# Reading mutations in a minibinder against a Blastopirellula protein

The starting design is an 84-residue minibinder with four helices and no reliably predicted position on its target, a carboxypeptidase regulatory-like domain-containing protein from Blastopirellula. All structures and binding changes here are computed, and none has been checked by measurement.

Target sequence: MYIEKSPRPAPWSPLAWVCLATIPWAAVGCFSEPSRYPPTVPVTGVVTHNGEPLADAMLMFQGVDKEHGAVARTDATGNFRLTTYVAGDGAEVGSYEVAVVKYEAAPTDLPDGVSPPLKSLLPVRYSKAKTSGLTATIGPEGNALTFDLQ

Starting binder: MKEKFKEILIKGFKKLVEKASKSYDEEFIEEAEKKLEEIEKAGDEELARRFKSFLFFLYDAIEDDEEDESSKNYIAYLFEEYIR

A model of the two together, with the target as the first chain:
């Protein structure tokens, strides 16, 4: 009487299921929602005006291709984080022209078709990319920007 | 993307094209008309992706005179509402 090890069943082997089980740990890391937008990288920065943190200012980043843009608002310390598609997602890699605006608070009830009489709190040259002199180049990582306005 | 913002972009670009036609800047007129056509044809995903760029173009194109200052202020208000 002899006992031989049976050959491994090839076509429906339980070992194929074991190999599939080792993949789920990688799939857990792919839990994030698929993006319908081009990839972005985090971008942060700080804005000063005459050496003082510029709070509550809006930054407008327009890609040099004129096809996309990013925006941010500075906090009380003059710090900001860019948003392109999803809050805080940063910006697409590339070169940007930058404008910075800070207006007086608008009236709270605005009728349709009535423009608020906003007064700029910055030199108006910063409100346009062509006059601001502000640019940024966003790389794949390490994007921390500084804008020193006068 | 809210439909009110698309309508505002269209109105703003139509006004820009009308004003630019009086300036004889043919290259700028062509660019503005192209962007107006793109806005009118764009689906929701394209508009969400490009909305800020369209507003930036409008804002940058407005002159700093007294009549245009009201339009510029309104566009700045729309930037504030959109990014919230």
């Amino acid at each position: 009487m002899y006992i031989e090890k049976s050959p491994r069943p090839a076509p429906w082997s339980p070992l194929a299921w074991v190999c599939l089980a080792t993949i789920p740990w990688a799939a857990v890391g792919c839990f994030s929602e698929p993006s319908r937008y081009p990839p972005t990288v985090p971008v942060t920065g700080v804005v000063t005006h005459n050496g003082e943190p510029l709070a509550d200012a809006m930054l407008m980043f327009q890609g040099v291709d004129k096809e996309h843009g990013a925006v941010a608002r500075t906090d009380a310390t003059g710090n900001f984080r860019l948003t392109t598609y999803v809050a805080g997602d940063g910006a697409e890699v590339g070169s940007y022209e930058v404008a910075v605006v800070k207006y007086e608070a608008a009236p709270t009830d605005l009728p349709d078709g009535v423009s608020p009489p906003l007064k700029s709190l910055l030199p108006v040259r910063y409100s346009k990319a062509k006059t601001s002199g502000l640019t940024a180049t966003i790389g794949p990582e390490g994007n921390a920007l500084t804008f020193d306005l006068q | 993307m809210k439909e009110k913002f698309k309508e505002i972009l269209i109105k703003g670009f139509k006004k820009l094209v009308e004003k630019a036609s009086k300036s004889y800047d043919e290259e700028f007129i062509e660019e503005a008309e192209k962007k107006l056509e793109e806005i009118e044809k764009a689906g929701d995903e394209e508009l969400a992706r490009r909305f800020k760029s369209f507003l930036f173009f409008l804002y940058d194109a407005i002159e700093d005179d007294e009549e245009d200052e009201s339009s510029k202020n309104y566009i700045a208000y729309l930037f504030e509402e959109y990014i919230r």

Each step mutates the binder and compares it with the parent sequence, meaning the best design so far.

## Step 1

What do G12R in helix 1 and F56L in helix 3 do to affinity? They are predicted to lower it. One adds a long, charged side chain and the other trims an aromatic one, but neither design docks reliably, so contacts cannot explain the drop. The parent sequence stays.

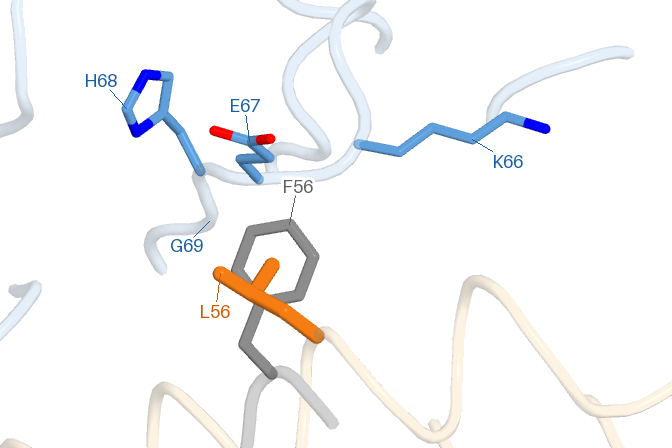
F56L near target K66, E67, H68 and G69, with the old binder overlaid on the new pose (old side chain gray, new orange, target residues blue). Here and below, any dashes link polar atoms that lie close in one sampled model; the text counts only contacts that most of the models share.

## Step 2

Up, down or flat: how do K35Q, F56Y and E69D affect binding? Down, by prediction. They remove a charge in helix 2, add a hydroxyl in helix 3 and shorten an acid in helix 4. Placement remains uncertain, and all are dropped.

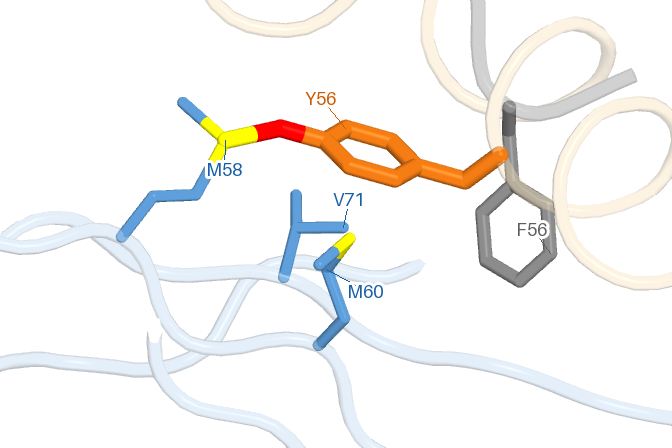
F56Y near target M58, M60 and V71, with the old binder overlaid on the new pose.

## Step 3

Are R50W, E63A and S70Y harmful or helpful? Harmful, apparently, in the model. Helices 3 and 4 gain aromatic rings and a loop loses an acid, yet no dependable interface appears. The parent sequence is unchanged.

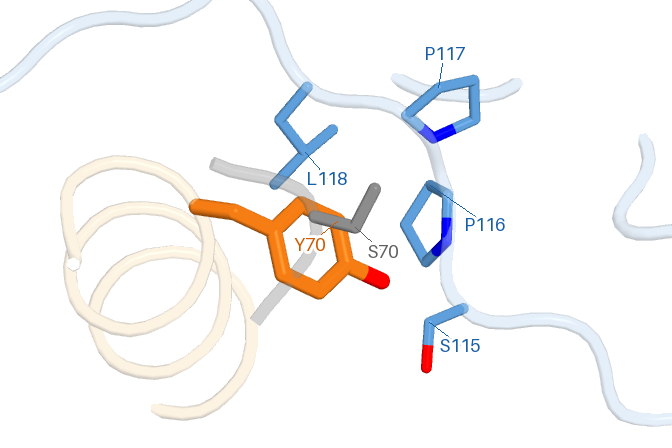
S70Y beside target S115, P116, P117 and L118.

## Step 4

With F56W, F57Y and E63N swapped in, does the binder hold on any differently? Yes, its predicted grip weakens. Larger rings in helix 3 and a neutral loop residue still give no settled pose from which to read a cause. None is kept.

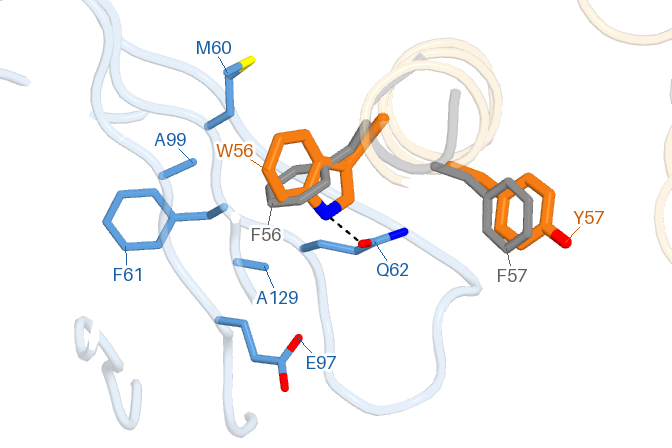
F56W and F57Y with target M60, F61, Q62, E97, A99 and A129.

## Step 5

What happens to affinity with R50Q, Y74W and F79V? Computed affinity falls. Helix 3 loses a charge, while helix 4 has one ring enlarged and another removed. Docking is still too uncertain to show why, and the starting design remains the parent sequence.

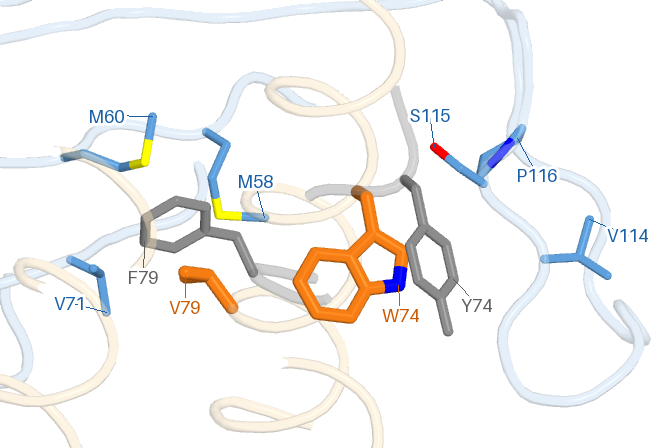
Y74W and F79V with target M58, M60, V71, V114, S115 and P116.

## Step 6

Do R49F, N73Q and E80G send binding up, down or nowhere? Far up, in the prediction. A defined pose emerges. Binder F49 in helix 3 rests against target H68 and Y85, rings that suit an aromatic partner. In helix 4, Q73 lies against target Y103, and the backbone of G80 hydrogen-bonds to target R73, perhaps because glycine allows a close approach.

The mutations share the credit, and this variant becomes the parent sequence.

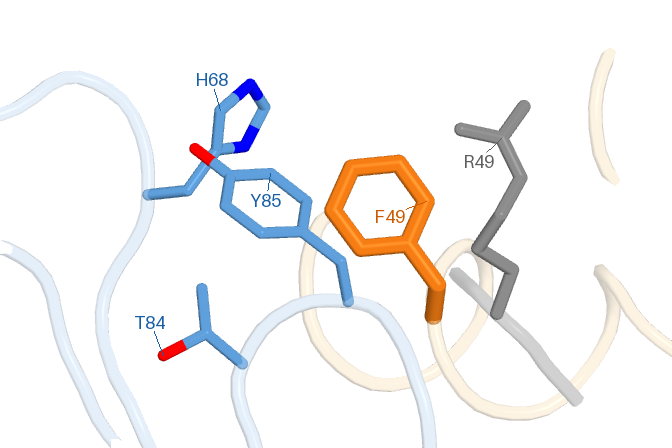
R49F with target H68, T84 and Y85, the old binder overlaid on the new pose.

## Step 7

Do S53Q, S70M and I83Q help or harm? They appear very harmful to predicted binding. In the parent sequence, S53 in helix 3 grazes target H68. In helix 4, S70 brushes target S115, P116 and P117, and I83 leans on target R73. The variant has no reliable pose. Longer side chains may crowd the serine sites, though losing the hydrophobic isoleucine could also matter. All are discarded.

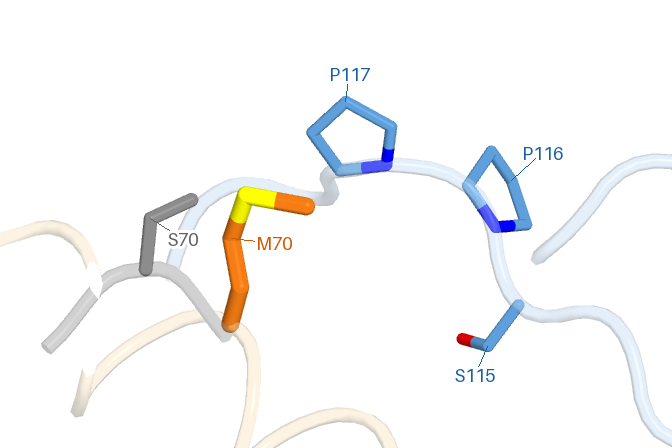
S70M beside target S115, P116 and P117.

## Step 8

Does a binder carrying F56L, Y74M and A76T hold the target differently? Yes, it is expected to hold much less well. Binder L56 keeps target M60, G69 and V71 but loses F61. Y74 in helix 4 hydrogen-bonds to the target's P107 backbone and lies against S115 and P116, whereas M74 meets target L15 instead. Binder T76 extends a faint contact with target M58 into packing against M58, V101 and Y103.

The pose shifts, making new contacts but pulling helix 1 off target T108. Methionine's inability to replace the tyrosine's hydrogen bond is a plausible cause. The parent sequence stays.

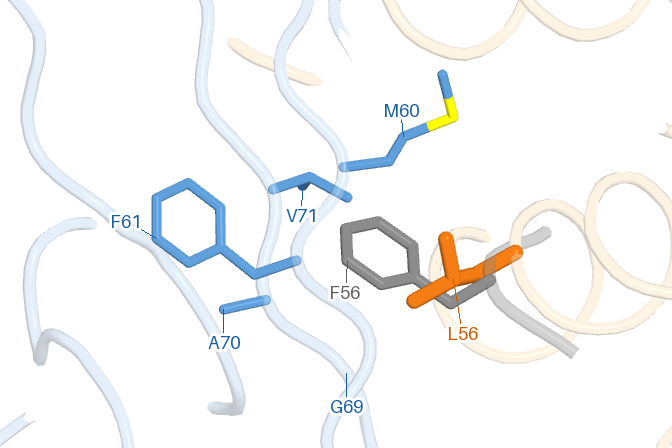
F56L with target M60, F61, G69, A70 and V71, the old binder overlaid on the new pose.

## Step 9

What do F56W and Y77K do to affinity? They sharply lower the predicted affinity. Binder W56 stays on target M60, F61 and V71, trading G69 for packing and a hydrogen bond with Q62. Y77 in helix 4 nestles among target Y103, A105, A106 and L118 and hydrogen-bonds to the A106 backbone, while K77 finds no lasting partner.

The binder shifts and again leaves target T108. A flexible, charged lysine probably substitutes poorly for a ring in this largely nonpolar site. Neither mutation is kept.

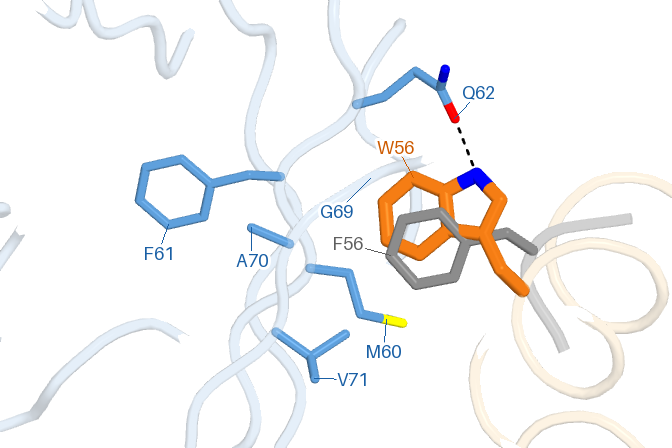
F56W with target M60, F61, Q62, G69, A70 and V71.

## Step 10

Up, down or flat: what do G12R and F56L do to the current parent sequence? Predicted binding goes up. Binder G12 has no steady partner, but R12 hydrogen-bonds to target S115 and the backbone of L110, P111 and V114. Arginine's long reach and multiple donors suit such a loop. Binder L56 keeps target M60, G69 and V71, exchanging F61 for packing and a backbone hydrogen bond with Q62.

The gain comes despite binder K4 and I8 loosening from target T108 and binder K11 losing its salt bridge to target D112. The same pair lowers predicted binding in step 1, so it seems to need the interface from step 6. Both mutations join the parent sequence.

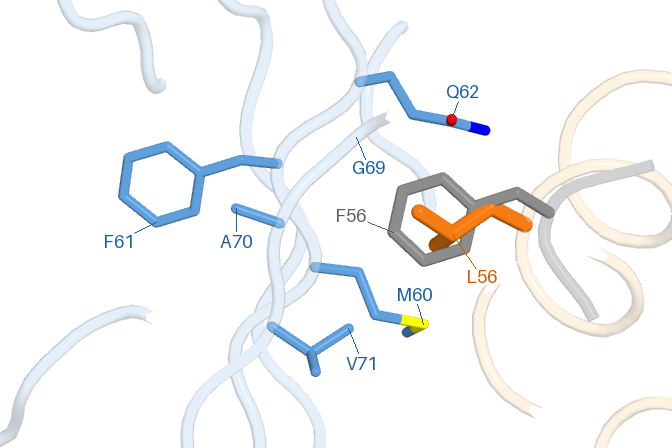
F56L with target M60, F61, Q62, G69, A70 and V71.

## Step 11

Are K15R and S70N helpful or harmful? Harmful, the model suggests. In helix 1, R15 rests on target G113 just as lysine does. Binder N70 turns a light touch on target S115 into packing with S115 and P117, and binder S71 gains a hydrogen bond to S115. These added contacts do not explain the decline. The parent sequence stays.

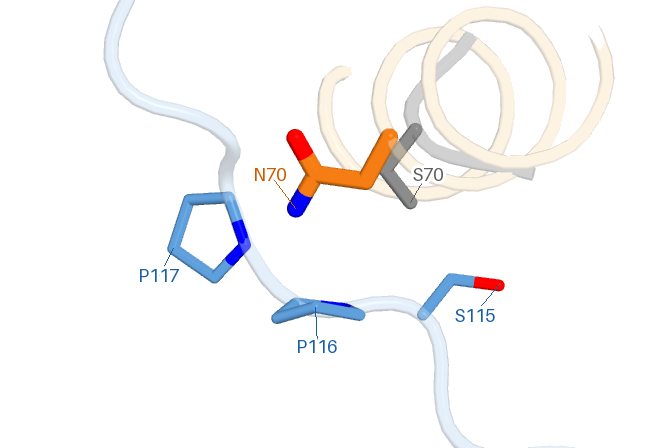
S70N beside target S115, P116 and P117.

## Step 12

If E45D and Y74R go in, does the grip change? Not really; it is predicted to be about the same. Position 45 in helix 3 has no steady target contact with either acid. Binder R74 preserves the hydrogen bond to the target's P107 backbone, adds one to the P116 backbone, and lies against P116 and L118 instead of S115 and P116. A long hydrogen-bond donor can apparently stand in for tyrosine. Without a gain, neither mutation is kept.

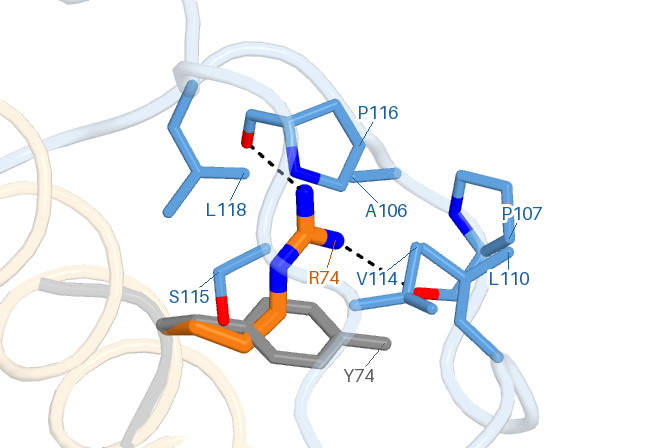
Y74R with target A106, P107, L110, V114, S115, P116 and L118.

## Step 13

How does affinity respond to R12L and S53Y? It drops steeply in the prediction. Leucine cannot make binder R12's hydrogen bonds to the target loop, and tyrosine adds bulk where binder S53 only skims target H68. No reliable pose survives. Since the binder can dock with glycine at 12, and step 7 also enlarges position 53 and loses the pose, crowding there may contribute. Both are dropped.

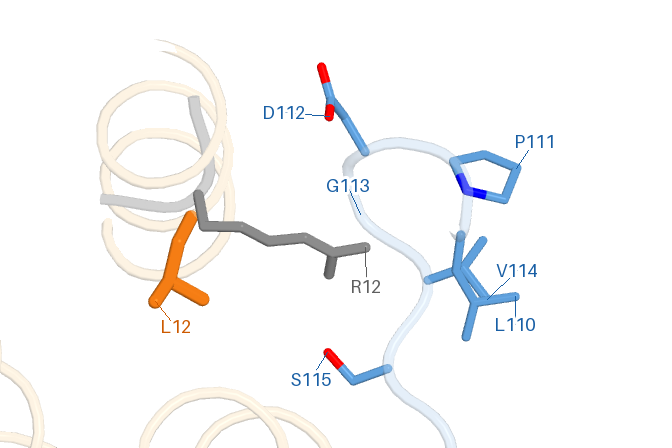
R12L with target L110, P111, D112, G113, V114 and S115, the variant overlaid on the earlier design's pose.

## Step 14

Is binding up, down or flat with Y74F and E81R? Far down, as computed. Phenylalanine lacks the hydroxyl that lets binder Y74 bond to target P107. Also in helix 4, E81R replaces a salt bridge to target R73 with potential charge repulsion. The binder takes a different pose, with F74 against target W12 and W17 and R81 grazing target W25. Either loss could be responsible, and the parent sequence stays.

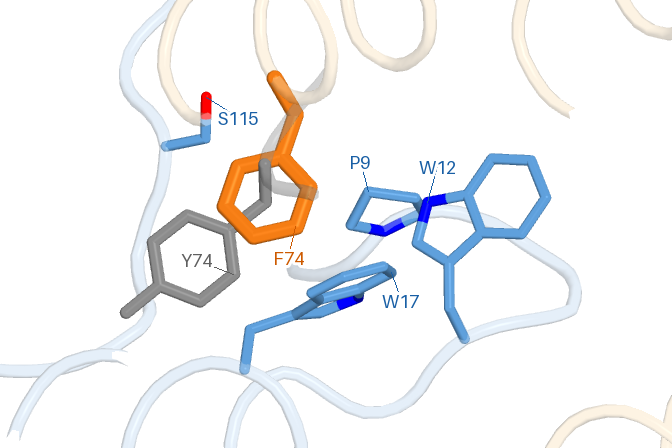
Y74F with target P9, W12, W17 and S115, the old binder overlaid on the new pose.

## Step 15

Do I8M and E63N harm or help? They seem to harm predicted binding. In helix 1, M8 sits against target T108, which isoleucine only brushes. Loop position 63 has no steady target partner before or after. The contacts leave the decline unexplained, and neither mutation is kept.

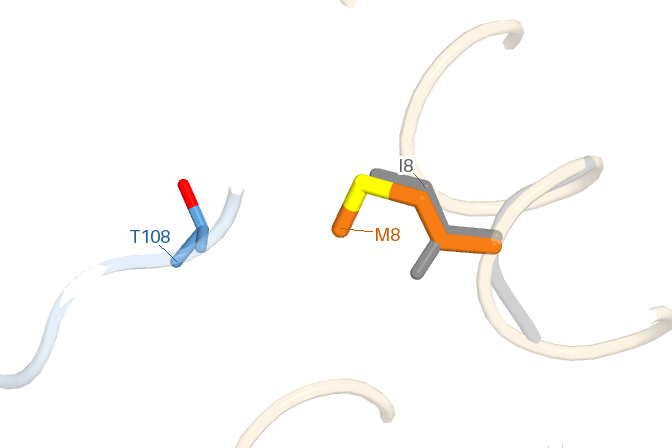
I8M beside target T108.

## Step 16

With R12N and I83F swapped in, does the binder hold on differently? Yes, its modelled hold is far weaker. Binder N12 makes no steady contact, probably being too short to reproduce arginine's hydrogen bonds. Binder F83 lies against target V71 and T83, whereas isoleucine grazes target R73. The pose shifts, and a new salt bridge from binder E46 to target R36 fails to offset helix 1 leaving target T108, D112 and G113. Both mutations are discarded.

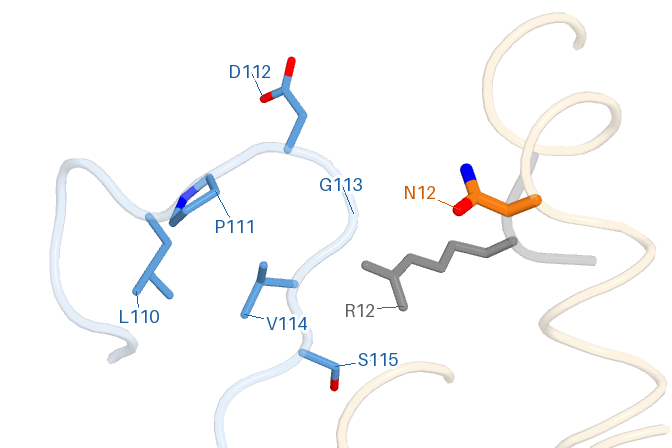
R12N with target L110, P111, D112, G113, V114 and S115.

## What this target wants from a binder

The best design comes from step 10 and carries G12R, R49F, F56L, N73Q and E80G. It has a confidently modelled interface and is predicted to bind far better than the start.

Final binder: MKEKFKEILIKRFKKLVEKASKSYDEEFIEEAEKKLEEIEKAGDEELAFRFKSFLLFLYDAIEDDEEDESSKQYIAYLFGEYIR

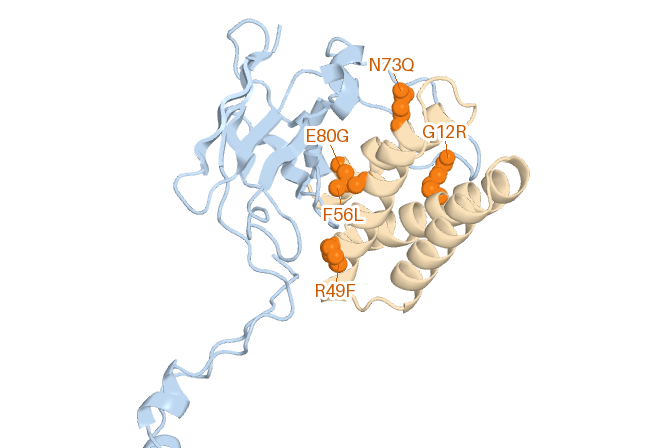
The whole final complex, with the target pale blue, the binder pale orange and side chains that differ from the start as orange spheres.

Because the mutations come in groups, each position's preference is an inference. In helix 1, the predictions favor arginine at 12, donating hydrogen bonds to the target's L110–S115 loop, with binder F5, K11 and K15 resting alongside.

In helix 3, they favor an aromatic at 49 against target H68 and Y85, and hydrophobic L55, L56 and Y59 around target M60. Binder K52 bonds to the backbone of target G69 and T84.

In helix 4, they favor a long donor at 74, tyrosine or arginine, for the target's P107 backbone, and tyrosine at 77 for the site around target Y103 and A106. Binder F79 covers target M58 and V71. Glycine at 80 and an acid at 81 engage target R73, while binder R84 in the tail pairs with target D56.

The predictions argue against enlarging the serines at 53 and 70, removing the donors at 12 and 74, putting lysine at 77 or reversing the charge at 81. Extra contacts alone are no reason to expect tighter binding, especially when they displace the existing anchors.